# Editing a helical minibinder against a DUF6957 domain-containing protein

The binder covers a mixed surface on its target, a DUF6957 domain-containing protein. A helix near the target's N-terminus presents aliphatic side chains, while neighboring strands and loops add aromatic and charged groups. The binder is a 64-residue miniprotein with four helices.

Target sequence: MTNILRSVVELLGSAGDPAIGFEGSVEAAEAHAILNFAGRQYCLVREWIIVEIEVTNEYRVDLASDGLSPFVLYAADVVLHSTGKRRPGDWVRSTYQTFIIPEHVFQTRNTTYVLVGPGSRKRLPWKQ

Starting binder sequence: NSPKDLEIFLLLLSEPKALAKAIVKDAKEEGKSLSMVKKEIEEAAKKGKLKGKVAEVIQEALSQ

Predicted starting complex, target first:
Amino acid sequence: MTNILRSVVELLGSAGDPAIGFEGSVEAAEAHAILNFAGRQYCLVREWIIVEIEVTNEYRVDLASDGLSPFVLYAADVVLHSTGKRRPGDWVRSTYQTFIIPEHVFQTRNTTYVLVGPGSRKRLPWKQ
Amino acid sequence: NSPKDLEIFLLLLSEPKALAKAIVKDAKEEGKSLSMVKKEIEEAAKKGKLKGKVAEVIQEALSQ
């Protein structure tokens, strides 16, 4: 297996720590996004992975100066995007998470991702 | 290696055509054919190591 394909398979296919997402219907998840994050774009996702990236302290400080943390969301199944930028069945990798960490939601600067159903948390080691 | 390489790798994950091109280039350097690469992706998907939707997008990009 090629090095790049192996890295992708390891990131996406390895076991992570199980995590519980939003346990309601898609309609309830959308209502949750509208009621609690008014005025923001939202995206409901399934089969989601929150990836903590082990970055250098310098890089972490740079992110923090912009109100960001070294977490990204990876989801294999977009259910619905509020503006239609993503189509149902698409996959998505988010930009970095903000410091606001609401339950069952992954908040980025521009988009609120509602984490529908079970998912996982993973670390991406930065080691050589 | 570096934080910049990590950013590039993460970007490749979000852009299927760029990812497919990088996979083919990497395989060519290992002496693997395109058909062998497609088999590896299919086997990873069958074993649940690569989600089916992601595998489909990558293989579509490989086939143009």

All structures and outcomes here are computed, so each verdict reflects a predicted interface and not a laboratory measurement. Each mutant is built from and compared with the current lead, initially the starting binder. Edits always refer to binder residues.

## Mutant 1: p.Pro3Leu + p.Glu15Asp + p.Glu40Asp

Binder Pro3, in helix 1, rests against target Tyr59, while loop residue Glu15 has no stable partner. Glu40, in helix 3, lies against target Met1 and hydrogen-bonds to its backbone.

The combination is predicted to be harmless, and the current lead stands. Leu3 still meets Tyr59, and the shorter Asp40 touches Met1 without the hydrogen bond. Binder Asp5 gains contact with target Trp126 as binder Lys51 leaves target Ala76, so the changes may offset one another.

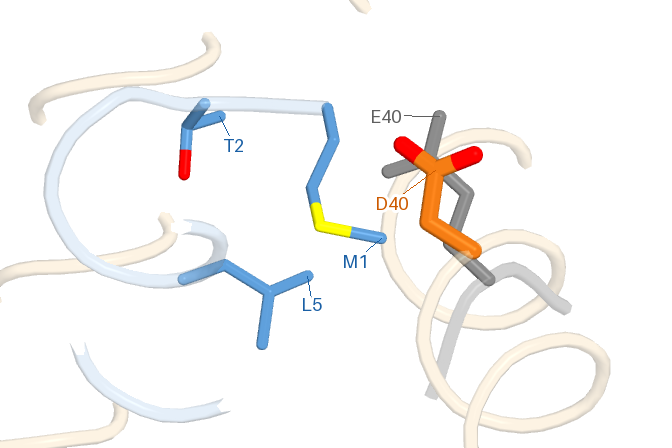
The p.Glu40Asp edit, with the old side chain gray, the new one orange, and target Met1, Thr2 and Leu5 blue. The close-ups each come from a single predicted structure, whose polar contacts are dashed; the text counts only contacts that most of the models share.

## Mutant 2: p.Asn1Met + p.Pro16Leu + p.Glu30Gln

The binder's terminal Asn1 grazes target Trp126. In helix 2, Pro16 sits against target Trp91, and Glu30 lightly touches the target's first three residues.

These edits are predicted to be harmful and are dropped. No reliable bound arrangement emerges, and the loss cannot be assigned to any one of the three.

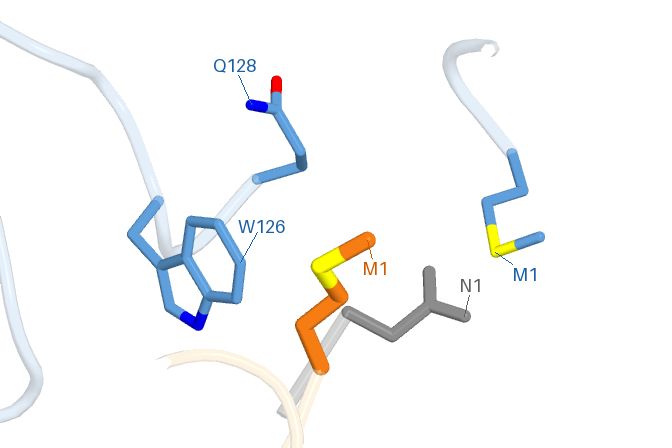
The p.Asn1Met edit beside target Met1, Trp126 and Gln128.

## Mutant 3: p.Leu19Phe

Leu19, in binder helix 2, makes a nonpolar contact with target Val8. Phenylalanine replaces its branched side chain with a larger, flat ring.

In this sequence, the swap is predicted to be very harmful, and it is not kept. The binder can no longer be placed with confidence. The ring may fit poorly among its present neighbors, although the contacts do not establish a cause.

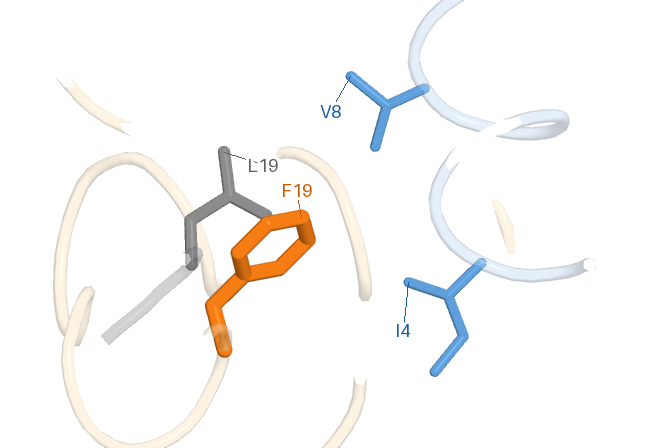
The p.Leu19Phe edit with target Ile4 and Val8.

## Mutant 4: p.Leu12Ala + p.Ser14Gly + p.Glu40Asp

In binder helix 1, Leu12 has no lasting target contact, and Ser14 brushes target Trp91 and Arg93. Binder Glu40 holds the backbone of target Met1.

Predicted to be helpful, this set becomes the current lead. Ala12, Gly14 and Asp40 make only glancing contacts. However, binder Phe9 now reaches target Ile4 and Leu124, and binder Leu13 reaches target Leu11. Binder Glu7 loses its hydrogen bond to target Tyr59, and binder Leu19 leaves target Val8. The smaller side chains may let helix 1 settle more closely onto the nonpolar surface, but no single edit can be credited.

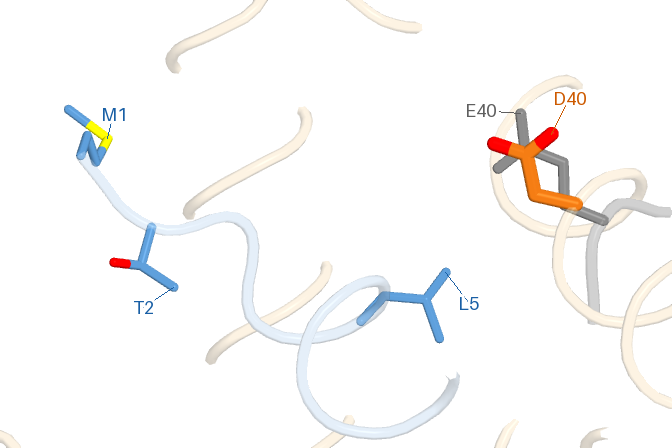
The p.Glu40Asp edit near target Met1, Thr2 and Leu5.

## Mutant 5: p.Leu11Arg + p.Asp26Val + p.Gln59Asn

Binder Leu11, in helix 1, skims target Arg93, and Gln59, in helix 4, has no regular contact. Asp26, in helix 2, lies against target Ile4 and hydrogen-bonds to its backbone.

The mutant is predicted to be very harmful and is discarded, with no dependable model of the complex. Valine cannot make the aspartate's hydrogen bond, and arginine brings positive charge near target Arg93. Either could contribute.

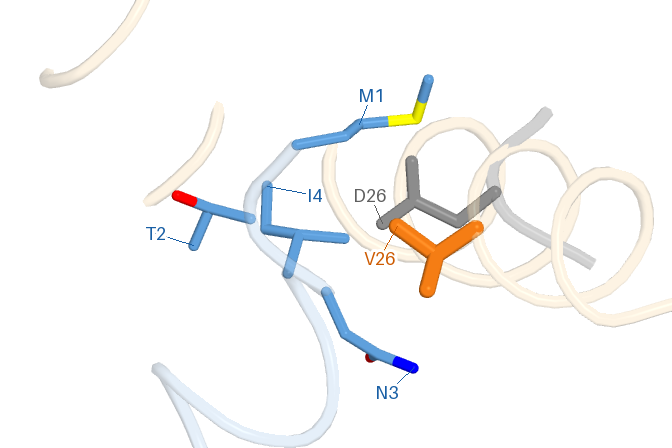
The p.Asp26Val edit overlaid on the earlier pose, with target Met1, Thr2, Asn3 and Ile4.

## Mutant 6: p.Glu15Asp

Glu15 lies between binder helices 1 and 2, without a steady target partner. Aspartate keeps its charge and removes one methylene group.

The shortening is predicted to be harmless but brings no advantage, so it is not adopted. Asp15 just reaches target Trp91, and binder Leu19 regains target Val8. A peripheral position plausibly accepts either acid.

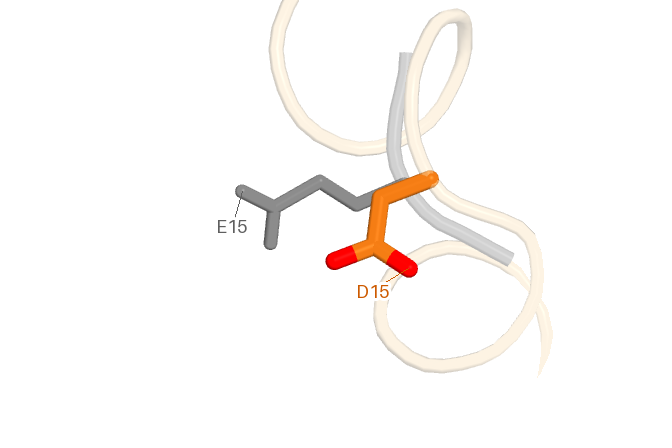
The p.Glu15Asp edit, with no target residue close enough to draw.

## Mutant 7: p.Glu7Gln

In the current lead, Glu7 of helix 1 only grazes target Tyr59. Glutamine has nearly the same shape but no charge.

This edit is predicted to be very harmful, and Glu7 stays. The binder's placement becomes uncertain, which so light a contact does not explain. The negative charge may matter through longer-range attraction or within the binder itself.

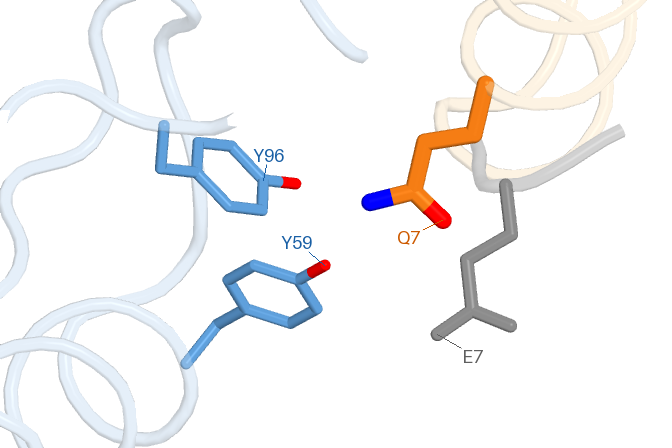
The p.Glu7Gln edit overlaid on the earlier pose, with target Tyr59 and Tyr96.

## Mutant 8: p.Asp26Met

Binder Asp26 touches target Ile4 and bonds to its backbone, near the start of the target's first helix. Methionine is longer and nonpolar.

The replacement, predicted to be very harmful, yields no trustworthy complex and is rejected. The first turn of a helix exposes backbone NH groups that suit a carboxylate. Loss of that pairing is a likely reason, and it also fits the valine in mutant 5.

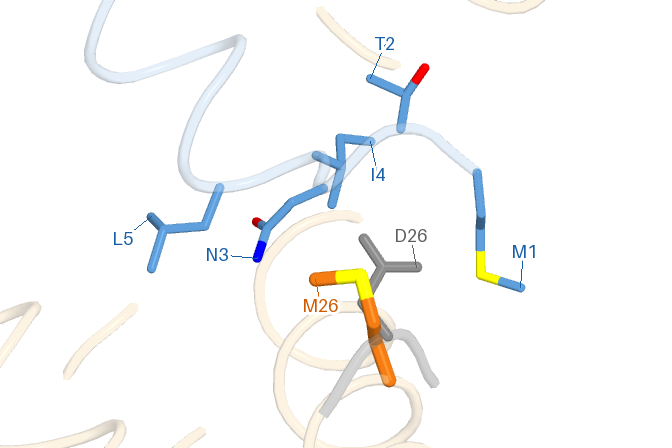
The p.Asp26Met edit overlaid on the earlier pose, with target Met1 through Leu5.

## Mutant 9: p.Leu13Gln + p.Lys51Ile + p.Val57Asp

Leu13, in binder helix 1, nestles among target Val8, Leu11, Tyr74 and Arg93. Binder loop residue Lys51 forms a salt bridge with target Glu47, and Val57, in helix 4, meets target Trp91.

Together the edits are predicted to be very harmful, and none is retained. No clear binding mode remains. Two nonpolar contact residues turn polar and a bridging charge disappears, so several causes are plausible.

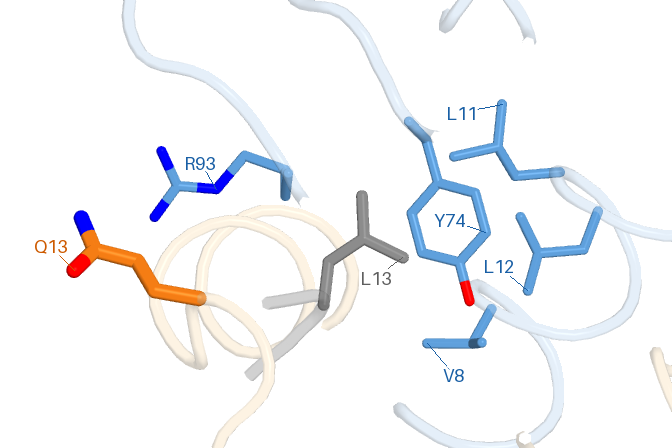
The p.Leu13Gln edit overlaid on the earlier pose, with target Val8, Leu11, Leu12, Tyr74 and Arg93.

## Mutant 10: p.Pro16Ala

Pro16 lies at the start of binder helix 2, against target Trp91. Alanine replaces its ring with a methyl group.

The change is predicted to be helpful and joins the current lead. Ala16 keeps the tryptophan contact, while binder Leu50 loses contact with target Val9. These contacts do not explain the gain, which may come from a less constrained backbone with a side chain that is still small.

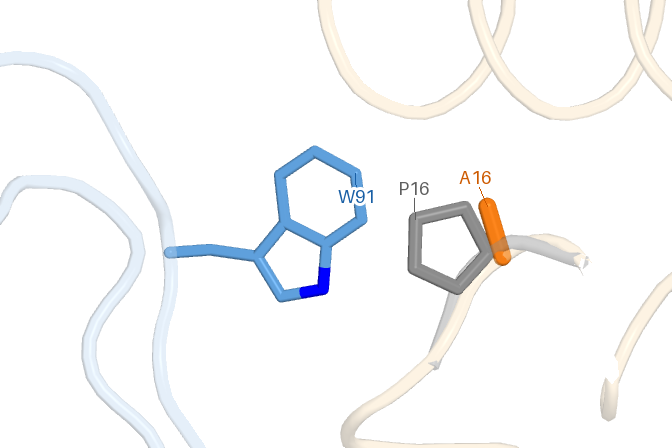
The p.Pro16Ala edit beside target Trp91.

## Mutant 11: p.Ala27Leu

Ala27, in binder helix 2, makes marginal contact with target Thr2. Leucine adds a branched nonpolar group.

Leucine here is predicted to be very harmful, so the current lead is unchanged. The complex cannot be modelled reliably. The marginal contact offers no explanation, though the branched shape may fit badly beside binder Asp26.

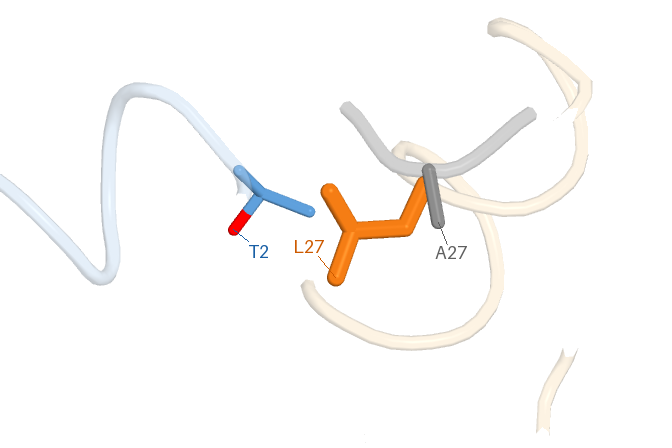
The p.Ala27Leu edit overlaid on the earlier pose, with target Thr2.

## Mutant 12: p.Pro3Leu

Binder Pro3, which leans on target Tyr59, now changes alone.

The edit is predicted to be harmless, with no gain to carry forward. Leu3 preserves the contact, and the backbone of binder Ser2 gains a hydrogen bond to target Trp126. Binder Leu6 and Leu10 lose contact with target Tyr59 and Tyr96, respectively, suggesting a roughly even trade.

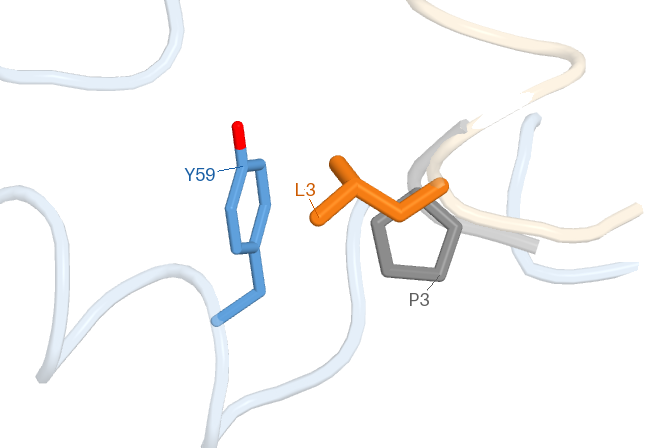
The p.Pro3Leu edit beside target Tyr59.

## Mutant 13: p.Leu11Pro + p.Ala22Tyr + p.Lys51Arg

Binder Leu11 lightly touches target Arg93. Ala22, in helix 2, sits against target Ile4, and binder Lys51 now rests on target Ala76.

This trio is predicted to be very harmful and is set aside, having no convincing docked structure. Proline could disrupt helix 1, and tyrosine could crowd target Ile4, but the three effects cannot be separated.

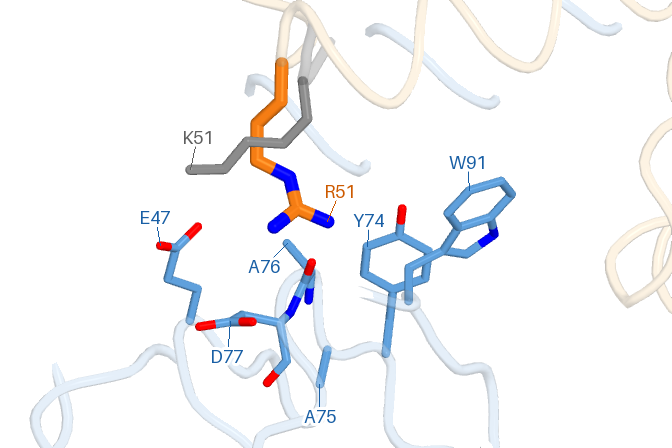
The p.Lys51Arg edit overlaid on the earlier pose, with target residues including Glu47, Ala76, Asp77 and Trp91.

## Mutant 14: p.Pro3Leu + p.Leu19Phe + p.Val24Lys

Binder Pro3 contacts target Tyr59. In helix 2, Leu19 now lies against target Ile4, while Val24 has no persistent partner on the target.

The combination is predicted to be helpful, and all three edits enter the current lead. Phe19 spans target Ile4, Leu5 and Val8, and the backbone of binder Leu13 gains a hydrogen bond to target Trp91. Lys24 makes no steady contact, and the shifts seen in mutant 12 recur.

Because p.Pro3Leu alone is neutral in the same background, the gain probably involves one or both of the other edits. Broader nonpolar coverage by Phe19 is an attractive explanation. Yet that edit alone is predicted to be very harmful in mutant 3, so any benefit appears to depend on earlier or accompanying edits.

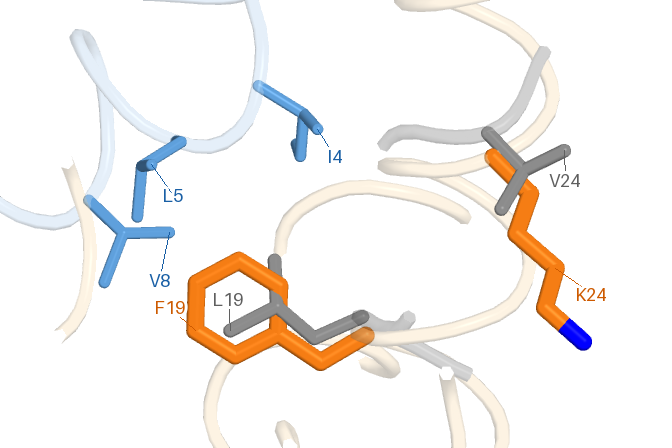
The p.Leu19Phe + p.Val24Lys edits with target Ile4, Leu5 and Val8.

## Mutant 15: p.Leu10Val

Leu10, in binder helix 1, presses against target Ile53 and Arg93, and its backbone hydrogen-bonds to that arginine. Valine is shorter and branches nearer the backbone.

The substitution is predicted to be very harmful, and leucine is retained. No well-defined complex results. Valine may fall short of target Ile53, and its lower helix propensity may also unsettle this segment.

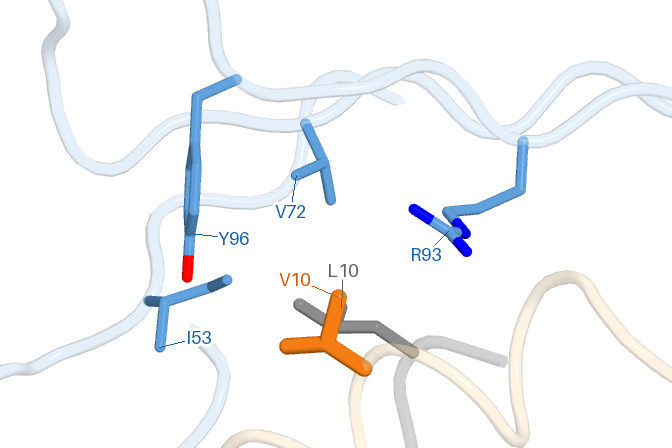
The p.Leu10Val edit with target Ile53, Val72, Arg93 and Tyr96.

## Mutant 16: p.Ala27Met

Binder Ala27 still only brushes target Thr2. Methionine supplies a long, unbranched side chain.

This edit is predicted to be helpful and is kept. Met27 touches Thr2 just as lightly, and binder Val57 loses contact with target Trp91, so the contacts do not account for the gain. Flexible methionine may fit where leucine does not, although the surrounding sequence has also changed since mutant 11.

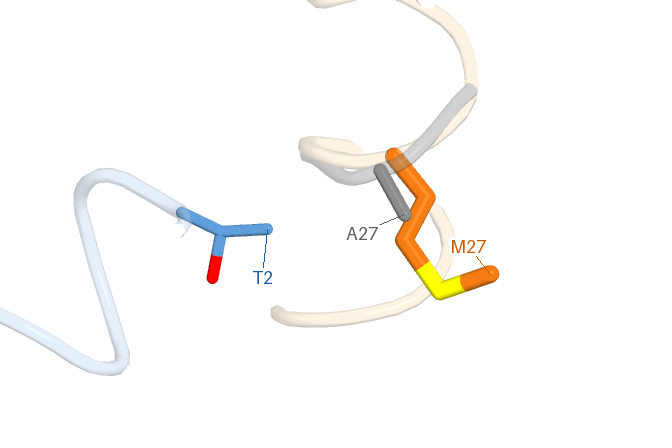
The p.Ala27Met edit beside target Thr2.

## The resulting design

Mutant 16 is the best design overall, with a confidently modelled interface that is predicted to be far better than the starting one. It carries p.Pro3Leu + p.Leu12Ala + p.Ser14Gly + p.Pro16Ala + p.Leu19Phe + p.Val24Lys + p.Ala27Met + p.Glu40Asp.

Final binder sequence: NSLKDLEIFLLALGEAKAFAKAIKKDMKEEGKSLSMVKKDIEEAAKKGKLKGKVAEVIQEALSQ

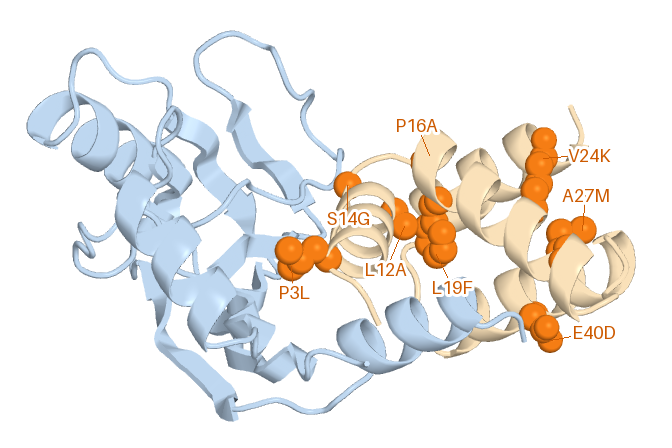
The whole final complex, with the target pale blue, the binder pale orange, and side chains that differ from the start as orange spheres.

## What this target wants from a binder

The predictions favor a nonpolar face built from binder helices 1 and 2. Binder Leu6 and Leu10 cover target Ile53, while binder Phe9, Leu13 and Phe19 together cover target Ile4, Leu5, Val8 and Leu11. Small residues at binder positions 12, 14 and 16 accompany this packing, though only alanine at 16, against target Trp91, is tested alone.

Around that face, the predictions favor keeping the binder's acidic Glu7 and Asp26, the latter bonding to the backbone of target Asn3 and Ile4. In the final model, binder Glu30 and Asp40 add hydrogen bonds to the target's N-terminal residues. Binder Lys51 bonds to the backbone of target Ala76 and Gly89, and binder Lys53 pairs with target Asp90.

The binder changes to avoid are neutralizing Glu7, making Asp26 nonpolar and shortening Leu10 to valine. Polar replacements in the nonpolar face and proline in the middle of helix 1 are also suspect, on the weaker evidence of combined edits. At position 27 the predictions favor methionine over leucine, and at position 19 they support phenylalanine only alongside other edits, so both choices need rechecking whenever the surrounding sequence changes.